Mutations in a nanobody designed against a bacterial nucleotidyl transferase domain

The nanobody covered a surface of strands, helices and loops on its target, a bacterial polymerase nucleotidyl transferase domain-containing protein. Aromatic and aliphatic side chains shared this surface with acidic and other polar groups. All structures and binding outcomes described here were computer predictions, not measurements.

Target sequence: MVERIKLTELLKEFRTGLETVYGSQLKGLYLFGSYARGEQDEESDVDMLVVVNDFESYYAEIHRTGQLMSDLSLKYSVTLCEVFIKEADWRHGDTPFLMNVRSEAIAA

Starting nanobody: QLQLVESGGGLVQAGGSMRLSCAASRNLLIKYMGWHRQAPGKQRELVAKIMGLQTKYADSVKGRFTISRDNTKNTVYLQMNSLKVEDTAVYYCAAKTILSKGYYWGQGTQVTVSS

Here is the predicted structure of the unmutated complex.
């Protein structure tokens, strides 16, 4: 579990790192899940939605951010979880996942 | 519903190697997959999990076990090297989706390490 002050620092560093990787292609960053709802416990992941303009391979994006994710997870002693989504899907999608995330997401 | 199918268990001599496989029935929104084990009379414990490129291992298996994932097949593997009698257990594949609060579990596969 990460304290609220350290959570804010983590999110700021994550956004900065993502801006370095994606530049203008980064379209949004949102906290969701138990930390967004204030329901986190010692085993909770820090769940982040990463909105990118477009991509062809989901796993390529995982590799592109792998070092950043590893470094921050180690530095803050948390499991940092990322979910990539294309901007168009974030804006127009109506899946159960997207409805849930929109209802609780906190811009980071 | 997500279904998990394990394979690869069996009997092996101490010092030997074994590879477990777990295939997930769907590719949708899996946060992570991993392996837990339960020895007779013990509680179920995490062995290894993988999420993206991040891995976590129990201290008792670090350096001997390797978890990996084939993204094209929704399959996770556990390579177990330098096996010890203490590794004898039922090994369960586990997965957590982004939306679930709990784990989906496989039926388990027995691994028996003889001296």
């Amino acid at each position: 579990m990460v304290e609220r002050i350290k959570l804010t620092e983590l999110l700021k560093e994550f956004r900065t790192g993502l801006e370095t990787v994606y530049g203008s292609q980064l379209k949004g960053l949102y906290l969701f899940g138990s930390y967004a709802r204030g329901e986190q416990d010692e085993e909770s992941d820090v769940d982040m939605l990463v909105v990118v303009n477009d991509f062809e391979s989901y796993y390529a994006e995982i590799h592109r951010t792998g070092q950043l994710m590893s470094d921050l997870s180690l530095k803050y002693s948390v499991t940092l979880c990322e979910v990539f989504i294309k901007e168009a899907d974030w804006r127009h999608g109506d899946t159960p996942f997207l409805m849930n995330v929109r209802s609780e997401a906190i811009a980071a | 519903q997500l279904q998990l199918v394990e394979s690869g268990g069996g009997l092996v001599q101490a010092g030997g190697s074994m590879r477990l496989s777990c295939a997930a029935s769907r590719n949708l929104l899996i946060k992570y997959m991993g392996w837990h084990r339960q020895a007779p009379g013990k509680q179920r414990e995490l062995v290894a999990k993988i999420m993206g490129l991040q891995t976590k291992y129990a201290d008792s298996v670090k350096g001997r076990f390797t978890i990996s994932r084939d993204n094209t097949k929704n399959t996770v593997y556990l390579q177990m090297n330098s096996l010890k009698v203490e590794d004898t257990a039922v090994y369960y594949c586990a997965a957590k989706t982004i939306l679930s609060k709990g784990y989906y579990w496989g039926q388990g596969t027995q691994v028996t390490v003889s001296s």

Residues were numbered sequentially along each chain, not by an antibody scheme. In the starting binder's CDR1 loop, L29 lay against target F97, and K31 paired with target D45 and D47. In CDR2, M51 rested on target T79 and C81, L53 met target I62 and H63, and Q54 hydrogen-bonded to target S73 and the L80 backbone. In CDR3, I98 contacted target F32, V83 and F97, and L99 contacted target F97 and N100. Framework N71 touched target Y59. Each variant was made from the best design so far, called the baseline, and compared with it.

Variant 1. K to R at position 31 moved predicted binding downward. The lysine had formed salt bridges with target D45 and D47 and packed against C81, whereas the arginine variant could not be placed reliably on the target. Since both side chains are positive, charge alone was apparently insufficient. The starting design remained the baseline.

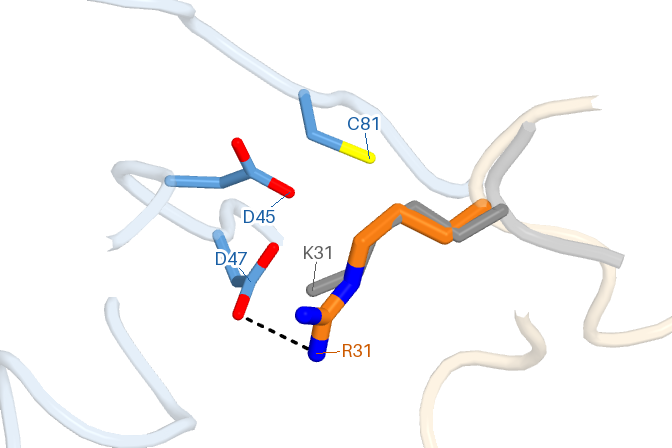
K to R at position 31, with the old side chain in gray, the new one in orange, and target D45, D47 and C81 in blue. These views use one predicted model apiece and draw its polar contacts as dashes; the text goes by what most predictions agree on, which may be fewer bonds.

Variant 2. With K to Y at position 31 and M to V at position 51 in place, the binder was predicted to far outbind the baseline. Tyrosine gave up the lysine's salt bridges and packed against target C81 and V83, suggesting that this nonpolar stretch of strand suited a ring. Valine kept the methionine's contacts with target T79 and C81. Target D45 gained a salt bridge from binder K49 and packing from binder Y32, and binder L29 reached target Y58. Binder I98 left target F32 and V83, and L99 stopped packing against target F97. The mutations' effects could not be separated, and both were carried forward.

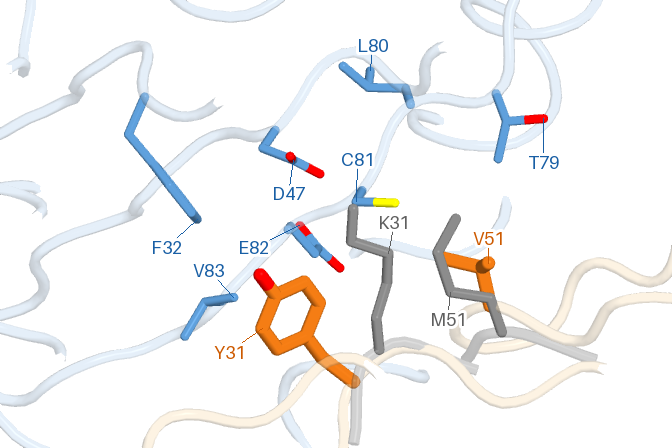
K to Y at position 31 and M to V at position 51, near target T79, C81 and V83.

Variant 3. Predicted binding by the variant with L to D at position 28 and L to F at position 99 surpassed that of the baseline. Neither residue at position 28 held a lasting target contact. L99 had shared a backbone hydrogen bond with target F97, while phenylalanine only grazed T95, P96 and F97. Binder Y31 gained packing against target F97, but Y32 and K96 lost contacts with target D45, and K49 lost a hydrogen bond to target T79. These exchanges did not clearly explain the gain. Both mutations entered the baseline.

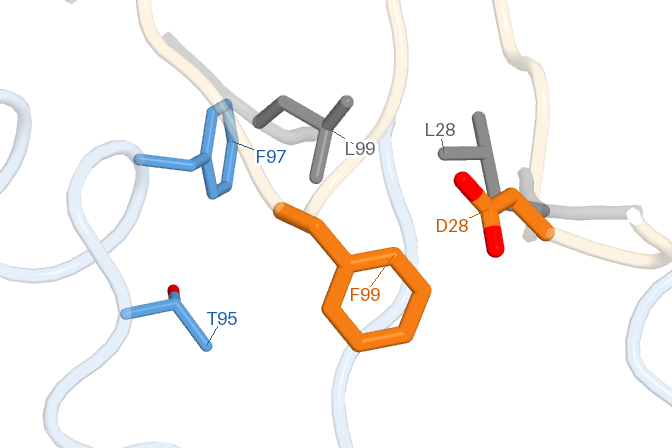
L to D at position 28 and L to F at position 99, with target T95 and F97.

Variant 4. Given Y to H at position 31 and K to L at position 101, the binder was expected to bind far worse. Tyrosine had spanned target C81, V83 and F97, but the smaller, more polar histidine reached only V83. Leucine kept the lysine's contact with target N100 and added F97. Binder N27 and R69 gained contacts with target Y59, while L29 left target Y58. The packing lost from CDR1 may have outweighed these additions, and the pair was discarded.

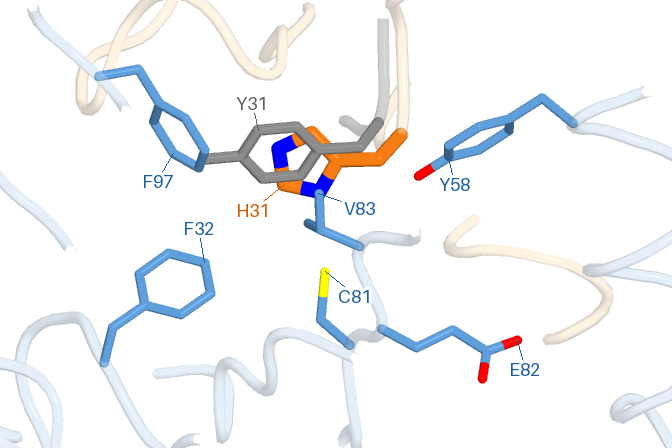
Y to H at position 31, near target C81, V83 and F97.

Variant 5. When L to E at position 53 and I to Y at position 98 were applied, predicted binding fell sharply. L53 had packed against target I62 and H63, and I98 against target F97, with a backbone hydrogen bond to T95. No dependable binding arrangement emerged for the variant. A charge beside nonpolar target I62, extra bulk in CDR3, or both could have been responsible. Neither mutation was kept.

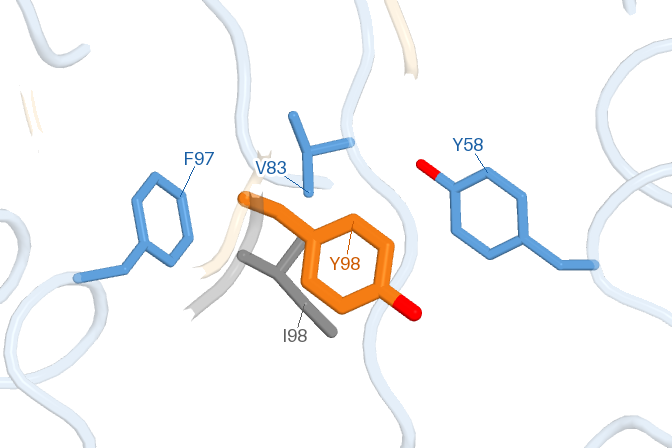
I to Y at position 98, near target Y58, V83 and F97.

Variant 6. K to S at both positions 56 and 101 sent predicted binding steeply downward. Position 56 lost a marginal contact with target T79, and position 101 still packed against target N100. These small changes did not explain the drop, although removing positive charges might have weakened longer-range attraction to the target's acidic groups. The baseline stood.

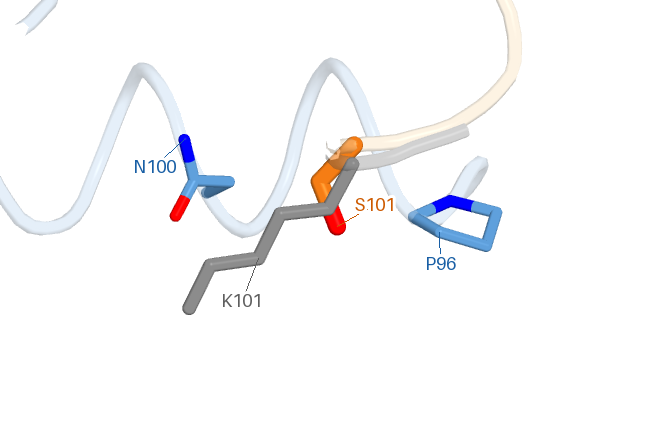
K to S at position 101, near target P96 and N100.

Variant 7. With L to I at position 29 in place, the binder was predicted to outbind the baseline. Both isomers packed against target Y58, so the contacts did not account for the difference. Isoleucine branches closer to the backbone and may have fitted the ring better or steadied CDR1. The mutation was carried forward.

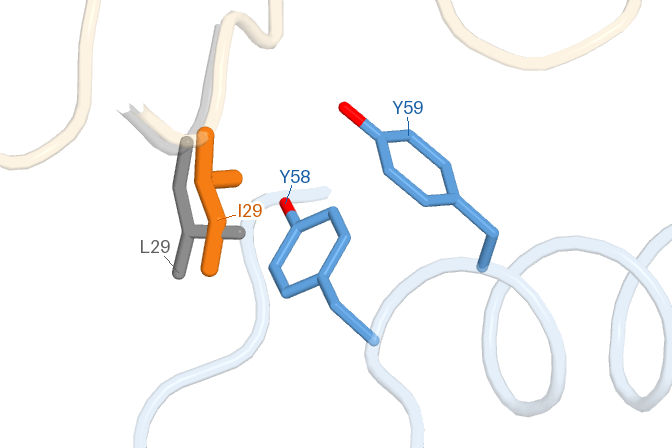
L to I at position 29, near target Y58 and Y59.

Variant 8. Modelled binding by the variant with Y to W at position 31 and L to S at position 53 trailed far behind that of the baseline. Tryptophan kept the tyrosine's partners and added target F32. Serine only brushed target I62, G66 and M69, where leucine had packed against I62 and H63. Binder V51 also left target T79, and Q54 lost its bond to the target L80 backbone. Either the small serine or the larger ring could have loosened CDR2, and both were dropped.

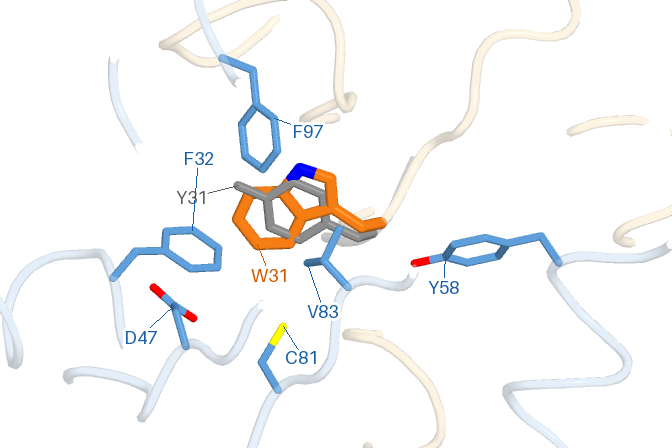
Y to W at position 31, near target F32, C81, V83 and F97.

Variant 9. Given G to L at position 52, the binder was expected to bind far worse. Glycine had lain just within reach of target I62, and the leucine variant had no reliable placement. Glycine lacks a side chain and allows unusual backbone angles, so leucine may have crowded the target helix or strained CDR2. Glycine was retained.

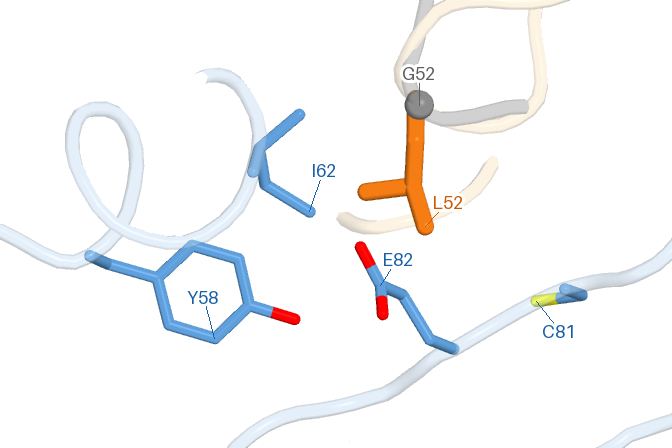
G to L at position 52, overlaid on the baseline pose, near target Y58, I62, C81 and E82.

Variant 10. When Q to R at position 54 and I to V at position 98 were applied, predicted binding stayed about flat. Arginine preserved the glutamine's hydrogen bonds to target S73 and the L80 backbone, adding a salt bridge with E82 and packing against M69 and S70. Valine exchanged packing against target F97 for glancing contacts with V83, T95 and F97. This variant alone could not distinguish neutral mutations from opposing ones. The baseline was unchanged.

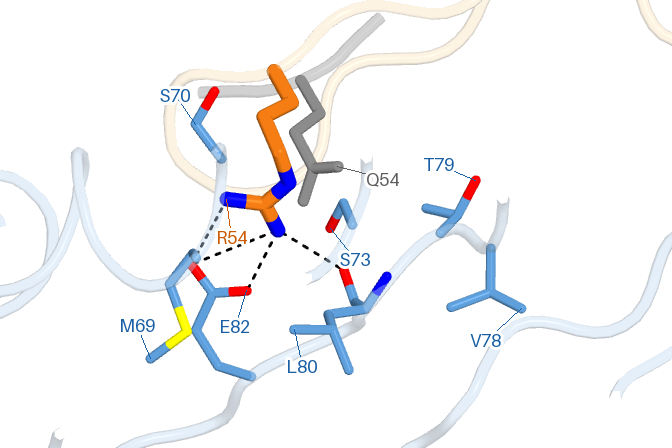
Q to R at position 54, near target M69, S70, S73, L80 and E82.

Variant 11. Y to K at position 31 with Q to F at position 54 moved computed binding far downward. Lysine regained its salt bridges with target D45 and D47 and kept C81, but lost V83 and F97. Phenylalanine lay against target S70, S73 and L74 without the glutamine's hydrogen bonds. The binder shifted, bringing its Y32 onto target D45 and T79, while I29, K49 and K101 parted from target Y58, D45 and N100, respectively. The restored salt bridges apparently could not offset these losses, and neither mutation was kept.

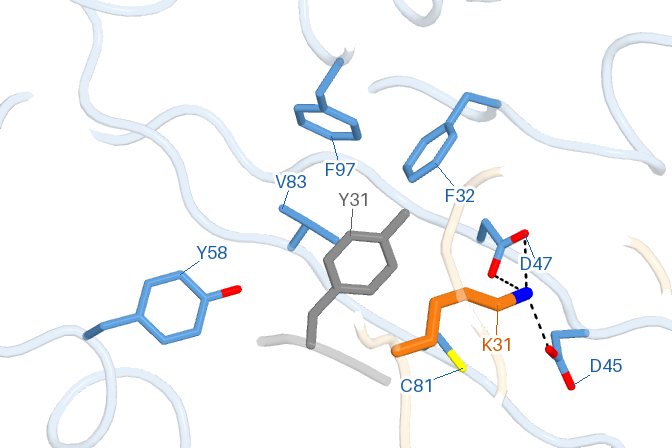
Y to K at position 31, near target D45, D47, C81 and V83.

Variant 12. With I to G at position 29 in place, the binder was predicted to underperform the baseline. Isoleucine had rested on target Y58, whereas glycine made no persistent contact. This suggested that nonpolar packing against that ring was useful, though added loop flexibility may also have mattered. Isoleucine stayed.

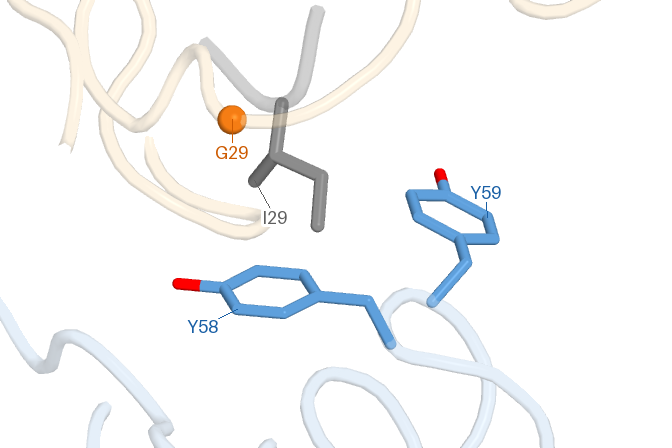
I to G at position 29, near target Y58 and Y59.

Variant 13. Predicted binding by the variant with Y to R at position 31 and K to N at position 56 fell far short of the baseline's. Y31 had covered target C81, V83 and F97, and K56 had skimmed target T79. As in variant 1, no trustworthy complex was obtained, which cast suspicion on arginine without excluding an effect of asparagine. The pair was set aside.

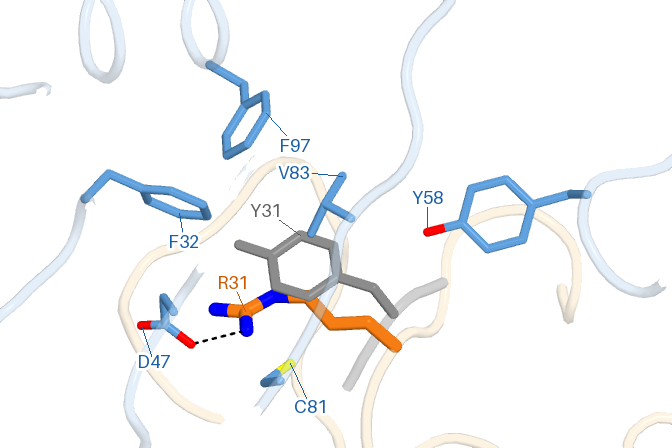
Y to R at position 31, near target D47, C81, V83 and F97.

Variant 14. Given G to Y at position 52 and S to W at position 100, the binder was expected to bind much worse. Binder G52 had lightly touched target I62, and binder S100 had grazed target P96 and F97. The variant could not be positioned with confidence. This was consistent with the limited room at position 52 inferred from variant 9, although tryptophan may have contributed. Neither was retained.

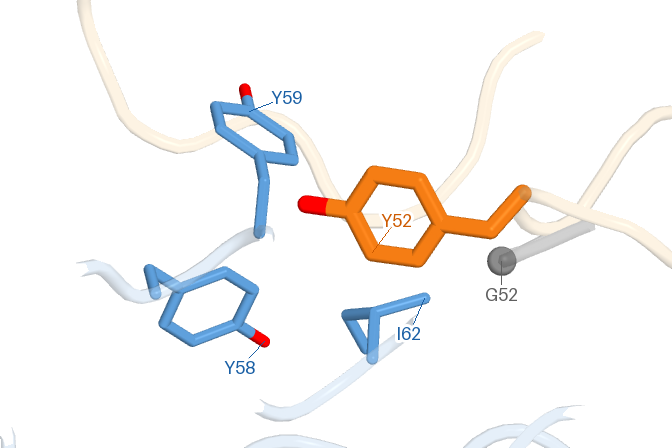
G to Y at position 52, near target Y58, Y59 and I62.

Variant 15. When I to V at position 98 was applied alone, predicted binding stayed roughly level. Packing against target F97 again gave way to faint contacts with V83, T95 and F97. The isoleucine's extra carbon thus seemed dispensable, implying that arginine in variant 10 had also been nearly neutral despite its added contacts. The baseline kept isoleucine.

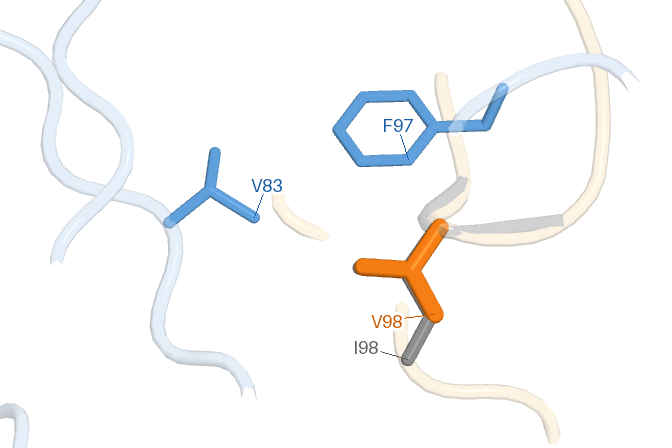
I to V at position 98, near target V83 and F97.

Variant 16. Y to F at position 31 with K to L at position 56 lowered modelled binding. Phenylalanine maintained the packing against target C81, V83 and F97, and leucine settled onto target T79, which lysine had only brushed. The contacts therefore did not explain the decline, which could have reflected loss of the hydroxyl, the positive charge or both. The variant was discarded.

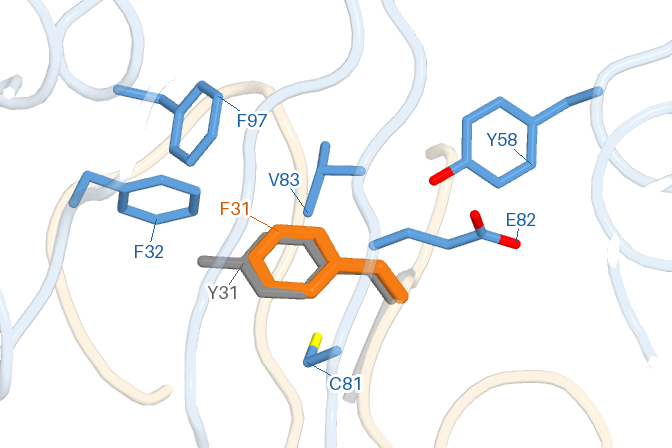
Y to F at position 31, near target C81, V83 and F97.

Variant 17. With Y to I at position 31 and K to H at position 101 in place, the binder was predicted to underperform the baseline by a wide margin. Isoleucine held target V83 but lost C81 and F97. Histidine kept the packing against target N100 and added a hydrogen bond to it. As in variant 4, shorter reach at position 31 was a plausible cause, but so was loss of the lysine. Neither mutation was adopted.

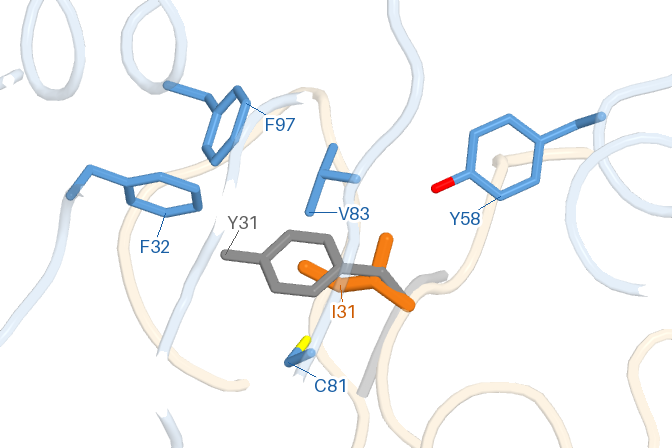
Y to I at position 31, near target C81, V83 and F97.

The best design overall was variant 7, which had a confidently modelled interface and was predicted to bind far better than the start. It carried L to D at position 28, L to I at position 29, K to Y at position 31, M to V at position 51 and L to F at position 99.

Final nanobody: QLQLVESGGGLVQAGGSMRLSCAASRNDIIYYMGWHRQAPGKQRELVAKIVGLQTKYADSVKGRFTISRDNTKNTVYLQMNSLKVEDTAVYYCAAKTIFSKGYYWGQGTQVTVSS

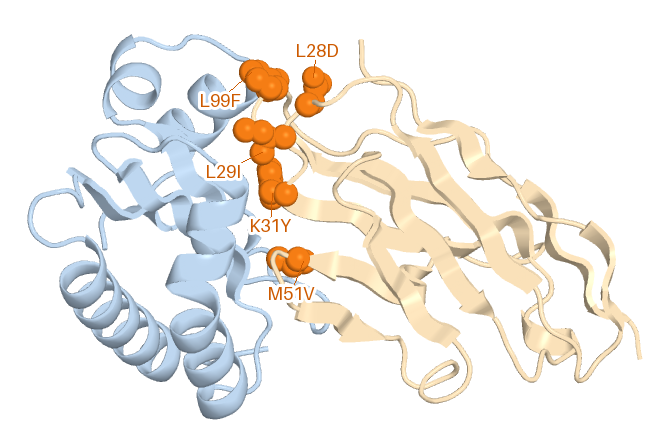
The final complex, with the target in pale blue, the binder in pale orange, and side chains that differed from the start as orange spheres.

The predictions favored a binder with tyrosine at position 31, spanning target C81, V83 and F97, and a branched nonpolar residue at position 29, preferably isoleucine, against target Y58. The favored CDR2 had glycine at position 52, between nonpolar V51 on target T79 and C81 and nonpolar L53 on target I62 and H63. Position 54 accepted glutamine or arginine, both hydrogen-bonding to target S73 and the L80 backbone, and position 98 accepted isoleucine or valine near target F97. Binder K49, R69 and K101 completed the interface at target D45, Y59 and N100, respectively.

Single mutations argued against arginine at position 31, glycine at position 29 and a bulky residue at position 52. Less certainly, because the mutations came in pairs, the predictions also disfavored other replacements of Y31, polar or charged residues at position 53, phenylalanine at position 54, and removal of the lysines at positions 56 and 101.